The target is an SRPBCC family protein.

Target sequence: MAEHRFSAQITIARPPEAVFAWVADYKHVAEVLEGVERWEPLQRETRGRGSRFDVSMSALGLPLENVLVLDRWEEPSCIGWRSESGLLRQSGRWDFRPRGEATEVSLSIGYVPPLGVVGQLVAGEVDTLVRDRLQHALEEMKRILERDP

Starting minibinder sequence: MKLTQYERFQIGLHILVLMVLVKKGKYSYEKAVEEAQLVVEAIISDNPDFIKGLPKRTEKIVEEYENQ

The two are predicted to dock like this:
Amino acid sequence: MAEHRFSAQITIARPPEAVFAWVADYKHVAEVLEGVERWEPLQRETRGRGSRFDVSMSALGLPLENVLVLDRWEEPSCIGWRSESGLLRQSGRWDFRPRGEATEVSLSIGYVPPLGVVGQLVAGEVDTLVRDRLQHALEEMKRILERDP
Amino acid sequence: MKLTQYERFQIGLHILVLMVLVKKGKYSYEKAVEEAQLVVEAIISDNPDFIKGLPKRTEKIVEEYENQ
Repeated sequence: MAEHRFSAQITIARPPEAVFAWVADYKHVAEVLEGVERWEPLQRETRGRGSRFDVSMSALGLPLENVLVLDRWEEPSCIGWRSESGLLRQSGRWDFRPRGEATEVSLSIGYVPPLGVVGQLVAGEVDTLVRDRLQHALEEMKRILERDP
Repeated sequence: MKLTQYERFQIGLHILVLMVLVKKGKYSYEKAVEEAQLVVEAIISDNPDFIKGLPKRTEKIVEEYENQ
């Protein structure tokens, strides 16, 4: 089964360095993504390529447990991750592109559904949920970052 | 009965399949409840063979009911 990939975009009225710094704190991302039950670093360092996290999420009653590793870190423009372990292979990427004095934030996530007729049946519902969670996360992030200090 | 990560995922997937088929009008709610009860009974009675066979059981349900 091919990878299912989704992206969402939003413009946030803050410079890319500020948006990147916010996303670089894993606790912020864990708070805006729906369904997160656990997101814990597996080492002291939580920033930069090679940082690993033990992540547990719930999606439509599916328990999703992965170790995620940051595999791309380009300040202030990009943070990427991939699953290192877990039953569902997944990856994702944040991109922060200057837009005047603001930032265009893109968040993309891909996953590989289970093979066969079971995966085909449930993929539509999973795809809808993933798309909705991406959009919601970006909207929450915009609200938080654009709020007065 | 202790369940592995794989078994927990497969149980969740089985239930999700049942709910999707019910939502599509391809499977009755009553049958879905009966199927969920079989899983619970297998766990309570420590029946590892039923749980081990669940991925194929899920597949057969999809094959039988999706194309109605």

Every structure and binding outcome here is a computer prediction, and none comes from an experiment.

Does the binder bind the target better with Leu16 to Met and Lys24 to Gln? No, it is predicted to bind worse than the starting design, which remains the baseline. Both positions lie in the binder's first helix. Met16 keeps leucine's contacts with the target's Leu60, Leu62 and Val122 and adds Val126. However, Gln24 only grazes the target's Leu121, where lysine's long carbon chain rested, and the binder's Glu66 loses that leucine too. Thinner coverage of Leu121 may outweigh the gain.

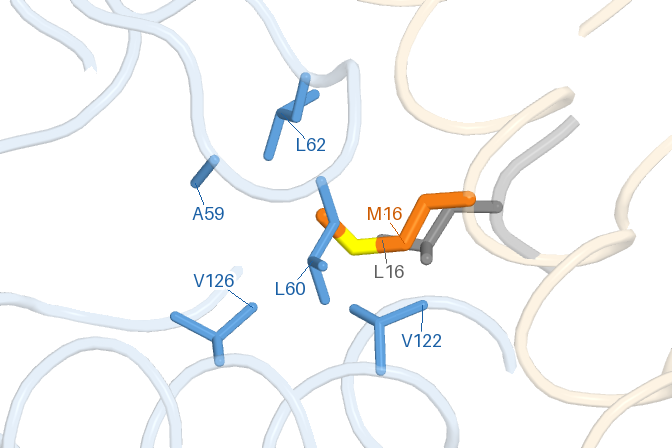
Leu16 to Met, with the old side chain in gray, the new one in orange, and target residues including Leu60, Leu62, Val122 and Val126 in blue. In every panel, a dashed line is a polar contact in that particular model; some don't hold up in repeat predictions, and the text doesn't count them.

How do Arg8 to Asn, Gly12 to Ile and Val20 to Leu change affinity for the target? They probably lower it. Along the first helix, Ile12 settles against the target's Leu62, and Leu20 extends from the target's Leu121 to Val122 and Glu125. But short, neutral Asn8 gives up arginine's salt bridge to the target's Glu65. The binder's Gln5 also loses its backbone hydrogen bond there, and its Tyr6 leaves the target's Leu87. The added hydrophobic contact apparently cannot make up for loosening this end of the helix.

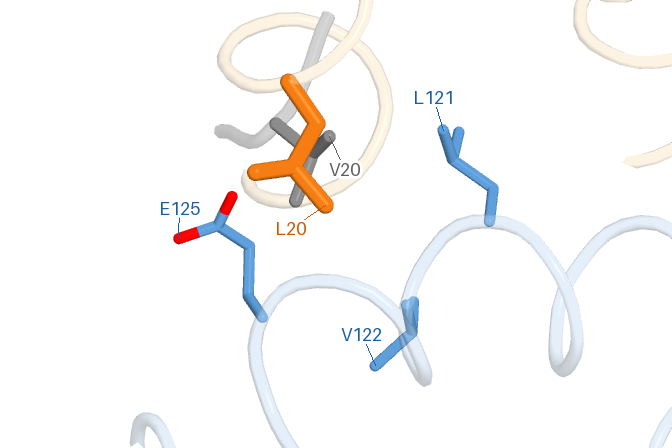
Val20 to Leu beside the target's Leu121, Val122 and Glu125.

Might the mutant with Phe9 to Ile and Leu16 to Asn be expected to bind more poorly? Yes, far poorer binding is expected, and the model cannot place it reliably. In the baseline, Phe9 of the first helix sits among the target's Leu62, Leu64, Leu87, Leu88 and Pro114. Isoleucine probably fills that hydrophobic patch less well, while Asn16 puts a short polar group where leucine met nonpolar side chains. Either could be responsible.

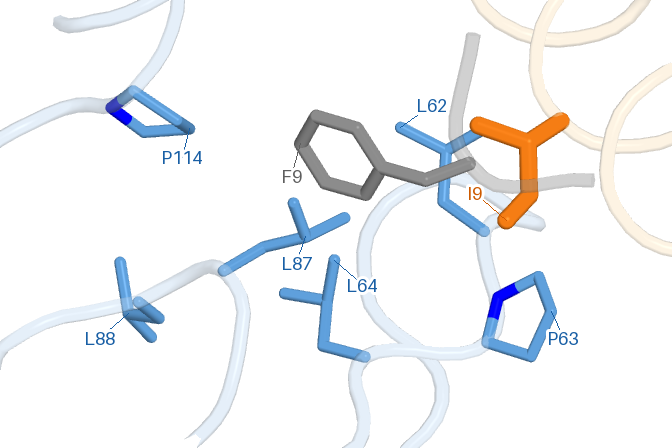
Phe9 to Ile among the target's Leu62, Leu64, Leu87, Leu88 and Pro114.

Are Phe9 to Asp, Met19 to Phe and Val62 to Lys together beneficial, detrimental or neutral? Strongly detrimental, by prediction, with no trustworthy binding mode. Met19 had no lasting hold on the target, but the binder's Val62, in its third helix, lay against the target's Val117, Val118 and Leu121. The mutant thus brings charges to the hydrophobic sites of both Phe9 and Val62, where shedding water is likely to be costly.

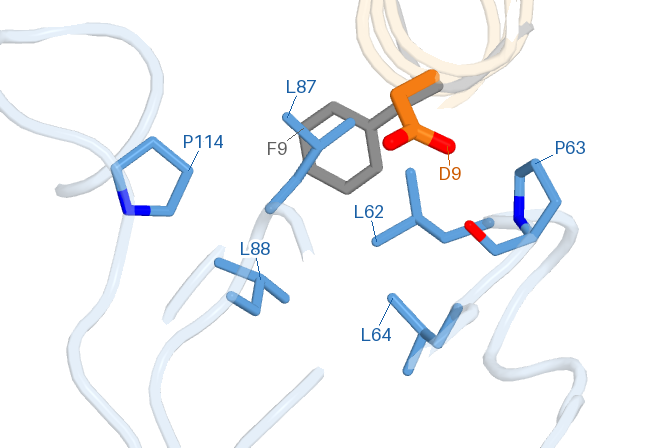
Phe9 to Asp, overlaid on the baseline's pose, near the target's Leu62, Leu64, Leu87 and Leu88.

Is binding worse or better with Leu16 to Phe and Lys23 to His? Much worse in the prediction, which finds no convincing complex. A rigid ring may fit badly where leucine met the target's Leu60, Leu62 and Val122. Two turns along the helix, histidine is shorter than lysine and mostly uncharged, making it an unlikely replacement in the salt bridge to the target's Glu125.

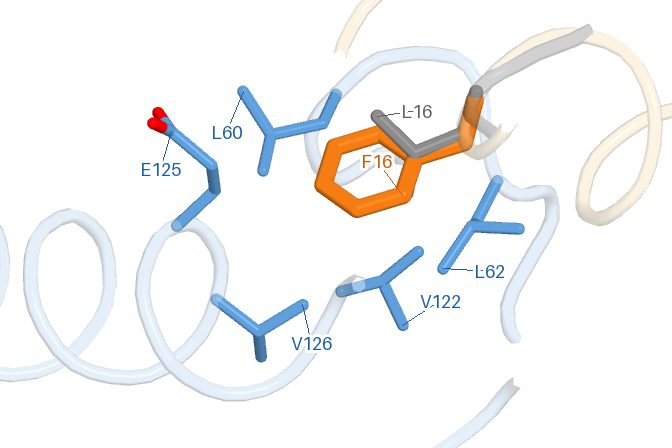
Leu16 to Phe, overlaid on the baseline's pose, near the target's Leu60, Leu62, Val122 and Glu125.

How do Gln5 to Asp and Tyr6 to Glu rate as modifications? Neutral, most likely, so the baseline stands. Near the start of the first helix, Asp5 loses glutamine's hydrogen bond to the backbone of the target's Glu65, while Glu6 still leans on the target's Leu87 as tyrosine did. This suggests that neither the glutamine's bond nor the ring at position 6 is essential.

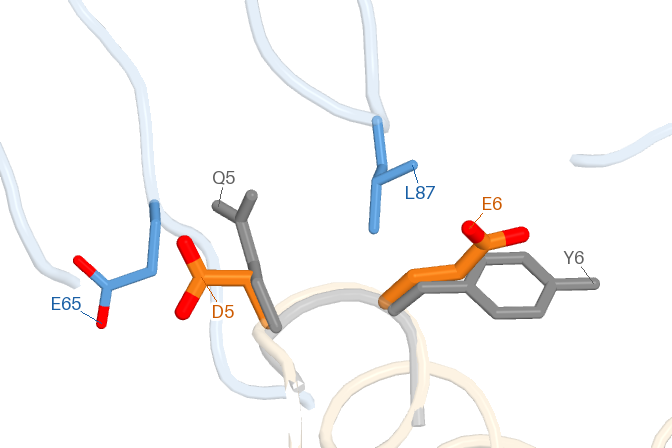
Gln5 to Asp and Tyr6 to Glu beside the target's Glu65 and Leu87.

Does the binder bind better with Phe9 to Trp and Leu13 to Val? No, it is predicted to be far worse, and its placement becomes uncertain. Both substitutions stay hydrophobic, so shape is the likelier problem. Tryptophan may crowd the site that holds phenylalanine, and one helical turn away, valine may fall short of the target's Leu62, Val118 and Val122, which Leu13 reached.

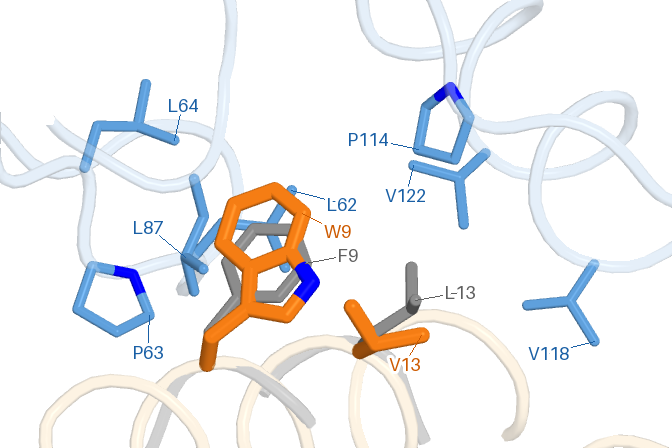
Phe9 to Trp and Leu13 to Val, with the target's Leu62, Leu87, Pro114, Val118 and Val122.

What do Gln5 to Tyr, Val17 to Ala and Ile44 to Lys do to affinity? They probably raise it, and this mutant becomes the baseline. Tyr5 keeps the hydrogen bond to the backbone of the target's Glu65, adds another to that of Pro63, and spreads across Pro63, Leu64, Glu65 and Leu87. A broad ring with a hydroxyl suits a strand that offers both nonpolar surface and backbone partners. Ala17 has only a light touch on the target's Leu121, the binder's Phe9 slips off the target's Leu62, and position 44 in the second helix stays out of the interface. Tyr5 is the plausible source of the gain, though it is not tested alone.

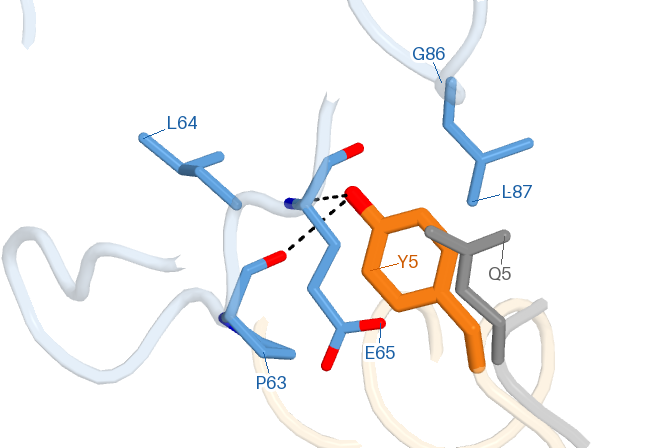
Gln5 to Tyr beside the target's Pro63, Leu64, Glu65 and Leu87.

Should Glu59 to Leu and Val62 to Ile be expected to weaken binding? Yes, much weaker binding is expected. In the third helix, Leu59 now presses against the target's Val117 and Val118, which glutamate only brushed. Ile62 keeps the target's Val118 and Leu121 but loses Val117, and the binder's Phe9 loses the target's Leu88. Extra bulk may shift how the binder sits, but these modest changes do not fully explain so large a drop.

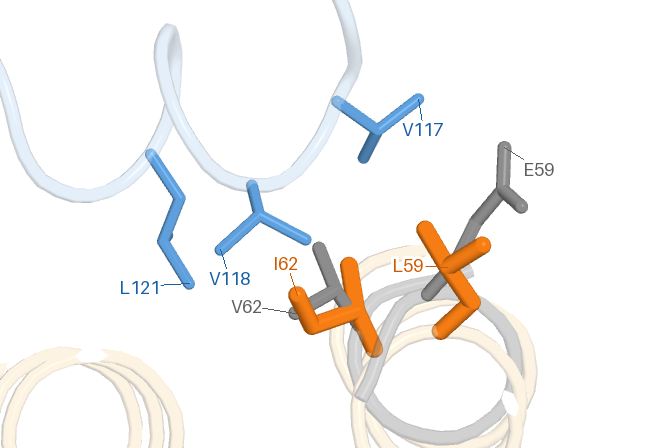
Val62 to Ile and Glu59 to Leu against the target's Val117, Val118 and Leu121.

Which label fits Tyr5 to Leu, Leu16 to Arg and Glu66 to Leu: beneficial, detrimental or neutral? Neutral, according to the prediction, and the baseline is kept. Leu5 loses tyrosine's backbone hydrogen bonds. Arg16, though, lies along the target's Leu60 and Val122, hydrogen bonds to the Leu60 backbone and forms a salt bridge with Glu125. Leu66, in the third helix, also firms up contact with the target's Leu121. Gains and losses may cancel, with arginine tolerated because its long stem carries the charge to polar partners.

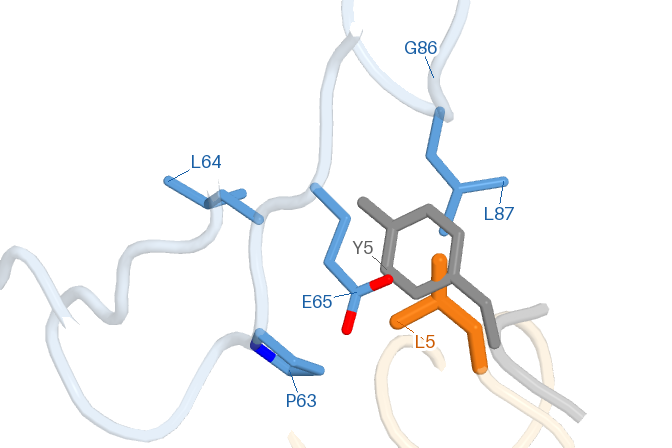
Tyr5 to Leu beside the target's Pro63, Leu64, Glu65 and Leu87.

Is binding worse or better with Phe9 to Thr, Ala17 to Arg and Glu63 to Ala? Far worse, the model predicts, and it offers no dependable arrangement. Small, polar threonine is unlikely to cover the target's Leu87, Leu88 and Pro114 as phenylalanine did. Arg17 also brings bulk and charge close to the target's Val118, Leu121 and Val122. The binder's Glu63 only skimmed the target's Val117, so it is the least obvious suspect.

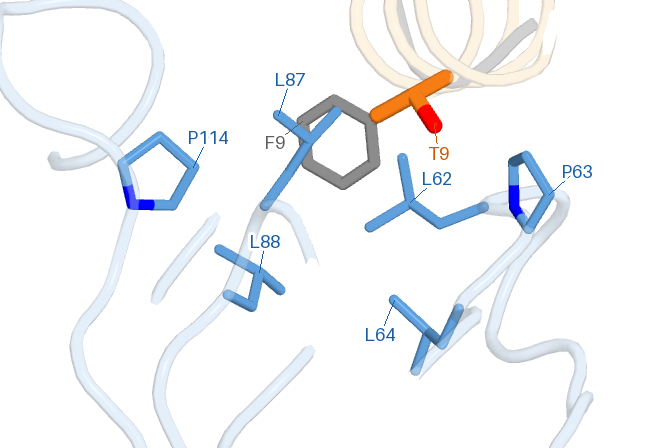
Phe9 to Thr, overlaid on the baseline's pose, near the target's Leu87, Leu88 and Pro114.

How do Asn47 to Asp and Glu64 to Lys rate? Beneficial, most likely, and this mutant is the new baseline, carrying Tyr5, Ala17 and Lys44 along. The binder's position 47 is in a loop and its position 64 is in the third helix, and neither makes persistent contact with the target before or after. Altered surface charge or fold stability could matter, but the contacts do not explain the gain.

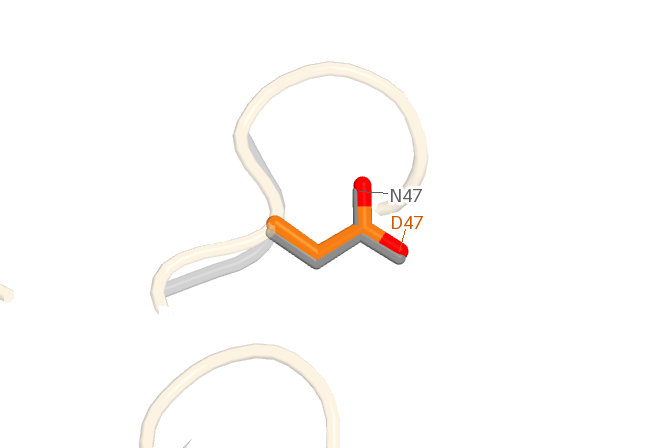
Asn47 to Asp, with no target residue near enough to be drawn.

Does the binder bind better with Phe9 to Asp and Val62 to Lys? No, predicted binding is much worse, with no credible docking. The pair appeared earlier alongside Met19 to Phe, so that substitution is not needed for the collapse. Charges facing the target's Leu87 and Leu88 at one site, and its Val117, Val118 and Leu121 at the other, remain the likely cause.

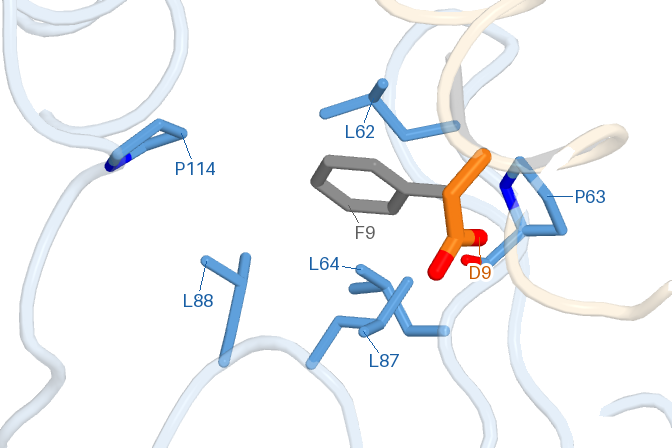
Phe9 to Asp, overlaid on the baseline's pose, with the target's Leu62, Leu87 and Leu88.

How do Tyr5 to Phe, Leu16 to Glu and Val20 to Phe change affinity? They probably lower it sharply, and the modelled complex is too uncertain to read. Phe5 lacks the hydroxyl for hydrogen bonding to the target's backbone. Glu16 puts a negative charge near the target's Glu125, with which arginine could pair, and Phe20 adds a large ring where valine met the target's Leu121 and Glu125. Any of these could contribute.

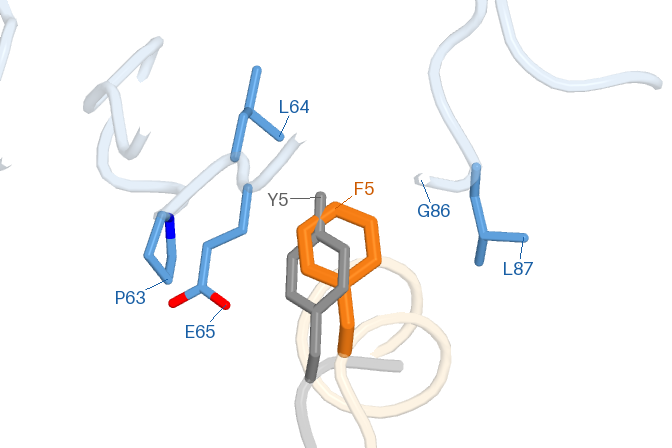
Tyr5 to Phe near the target's Pro63, Leu64, Glu65 and Leu87.

Might the mutant with Tyr5 to Gly and Leu16 to Ala bind more poorly? Yes, poorer binding is expected. Gly5 gives up tyrosine's hydrogen bonds and nearly all its contact, while Ala16 retains the target's Val122 but cannot reach Leu60 or Leu62. The binder's Phe9 picks up the target's Leu64 and Pro114, apparently too little to replace the lost surface.

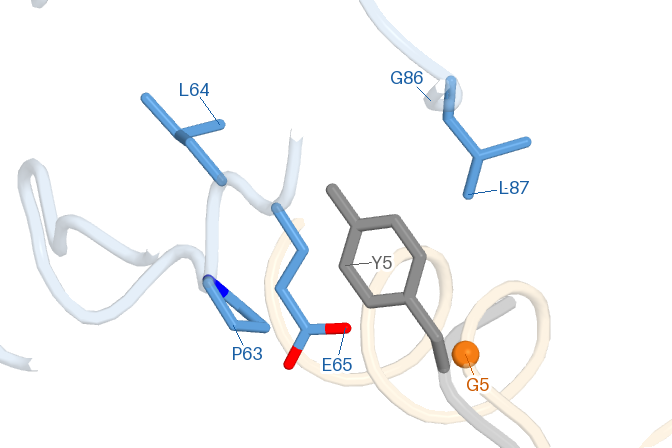
Tyr5 to Gly, with the target's Pro63, Leu64, Glu65 and Leu87.

Are Leu16 to Gln, Lys24 to Glu and Val62 to Ile beneficial, detrimental or neutral? They are predicted to be severely detrimental, leaving no well-defined complex. Gln16 brings a polar amide to the target's Leu60, Leu62 and Val122 without arginine's ability to form a salt bridge. The other substitutions both alter residues that rested on the target's Leu121, and Ile62 has already appeared in a mutant with much weaker predicted binding.

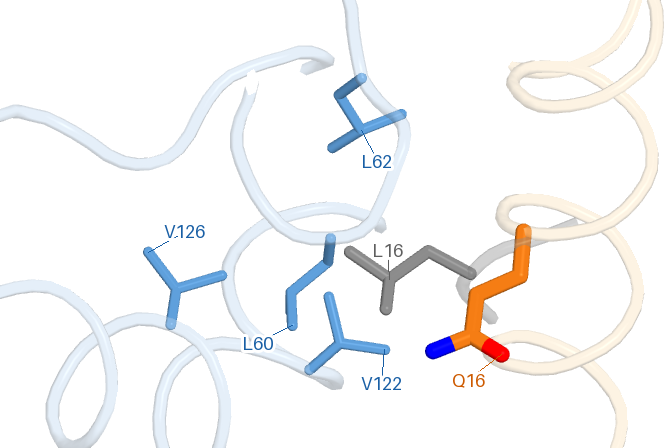
Leu16 to Gln among the target's Leu60, Leu62, Val122 and Val126.

Is binding worse or better with Leu13 to Tyr, Thr58 to Val and Val62 to Gly? Much worse, by prediction. Tyr13 hydrogen bonds to the backbone of the target's Gly119 and touches Pro114 and Val122, but abandons Leu62 and Val118. In the third helix, Val58 and Gly62 keep only glancing contact, and the binder's Leu21 loses the target's Leu121. A new hydrogen bond seems poor compensation for uncovering so much of the target's helix.

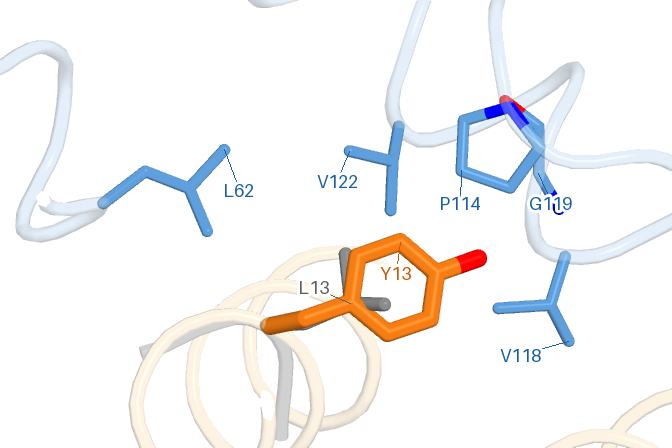
Leu13 to Tyr, with the target's Leu62, Pro114, Val118, Gly119 and Val122.

How do Tyr5 to Leu and Arg8 to Ala rate? Harmful, most likely, so the baseline stays. Leu5 still touches the target's Glu65 and Leu87 but loses the backbone hydrogen bonds, and Ala8 cannot form the salt bridge to Glu65. Leu5 was tolerated earlier with Arg8 intact and new contacts elsewhere, so the drop here may reflect losing both polar links to this strand without compensation.

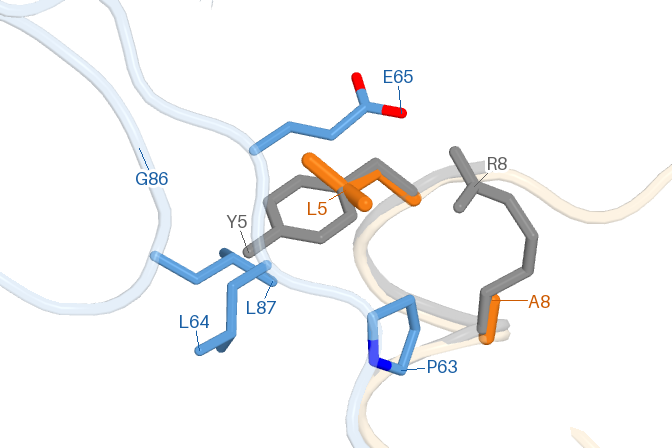
Tyr5 to Leu and Arg8 to Ala beside the target's Pro63, Leu64, Glu65 and Leu87.

The best design overall combines Gln5 to Tyr, Val17 to Ala, Ile44 to Lys, Asn47 to Asp and Glu64 to Lys. It is predicted to bind far better than the starting design, with a confidently modelled interface.

Final sequence: MKLTYYERFQIGLHILALMVLVKKGKYSYEKAVEEAQLVVEAIKSDDPDFIKGLPKRTEKIVEKYENQ

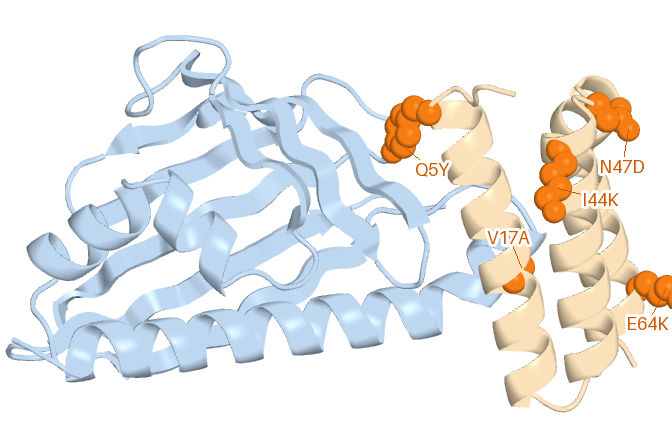
The final complex, with the target in pale blue, the binder in pale orange, and side chains that differ from the start as orange spheres.

For this target, the predictions favor a closely fitted hydrophobic face with polar links at its ends. In the first helix, that means Phe9 against the target's Leu62, Leu87 and Leu88, Leu13 against its Leu62, Val118 and Val122, and Leu16 against its Leu60, Leu62 and Val122. Arginine, able to reach the target's Glu125, is the only alternative at position 16 seen without a predicted loss. The binder's Val20, Leu21 and Lys24 cover the target's Leu121, while Thr58 and a compact Val62 meet the same target helix around Val118.

At one end, the predictions favor Tyr5, which both covers the target's Pro63 to Glu65 strand and hydrogen bonds to its backbone, together with Arg8 paired to Glu65. At the other, they favor Lys23 paired to the target's Glu125.

They argue against charge or a change of size at binder positions 9 and 62, resizing Leu13, short polar or acidic side chains at 16, and giving up the salt bridges. Because every mutant combines substitutions, these preferences are inferred from patterns, and no single residue's contribution is isolated.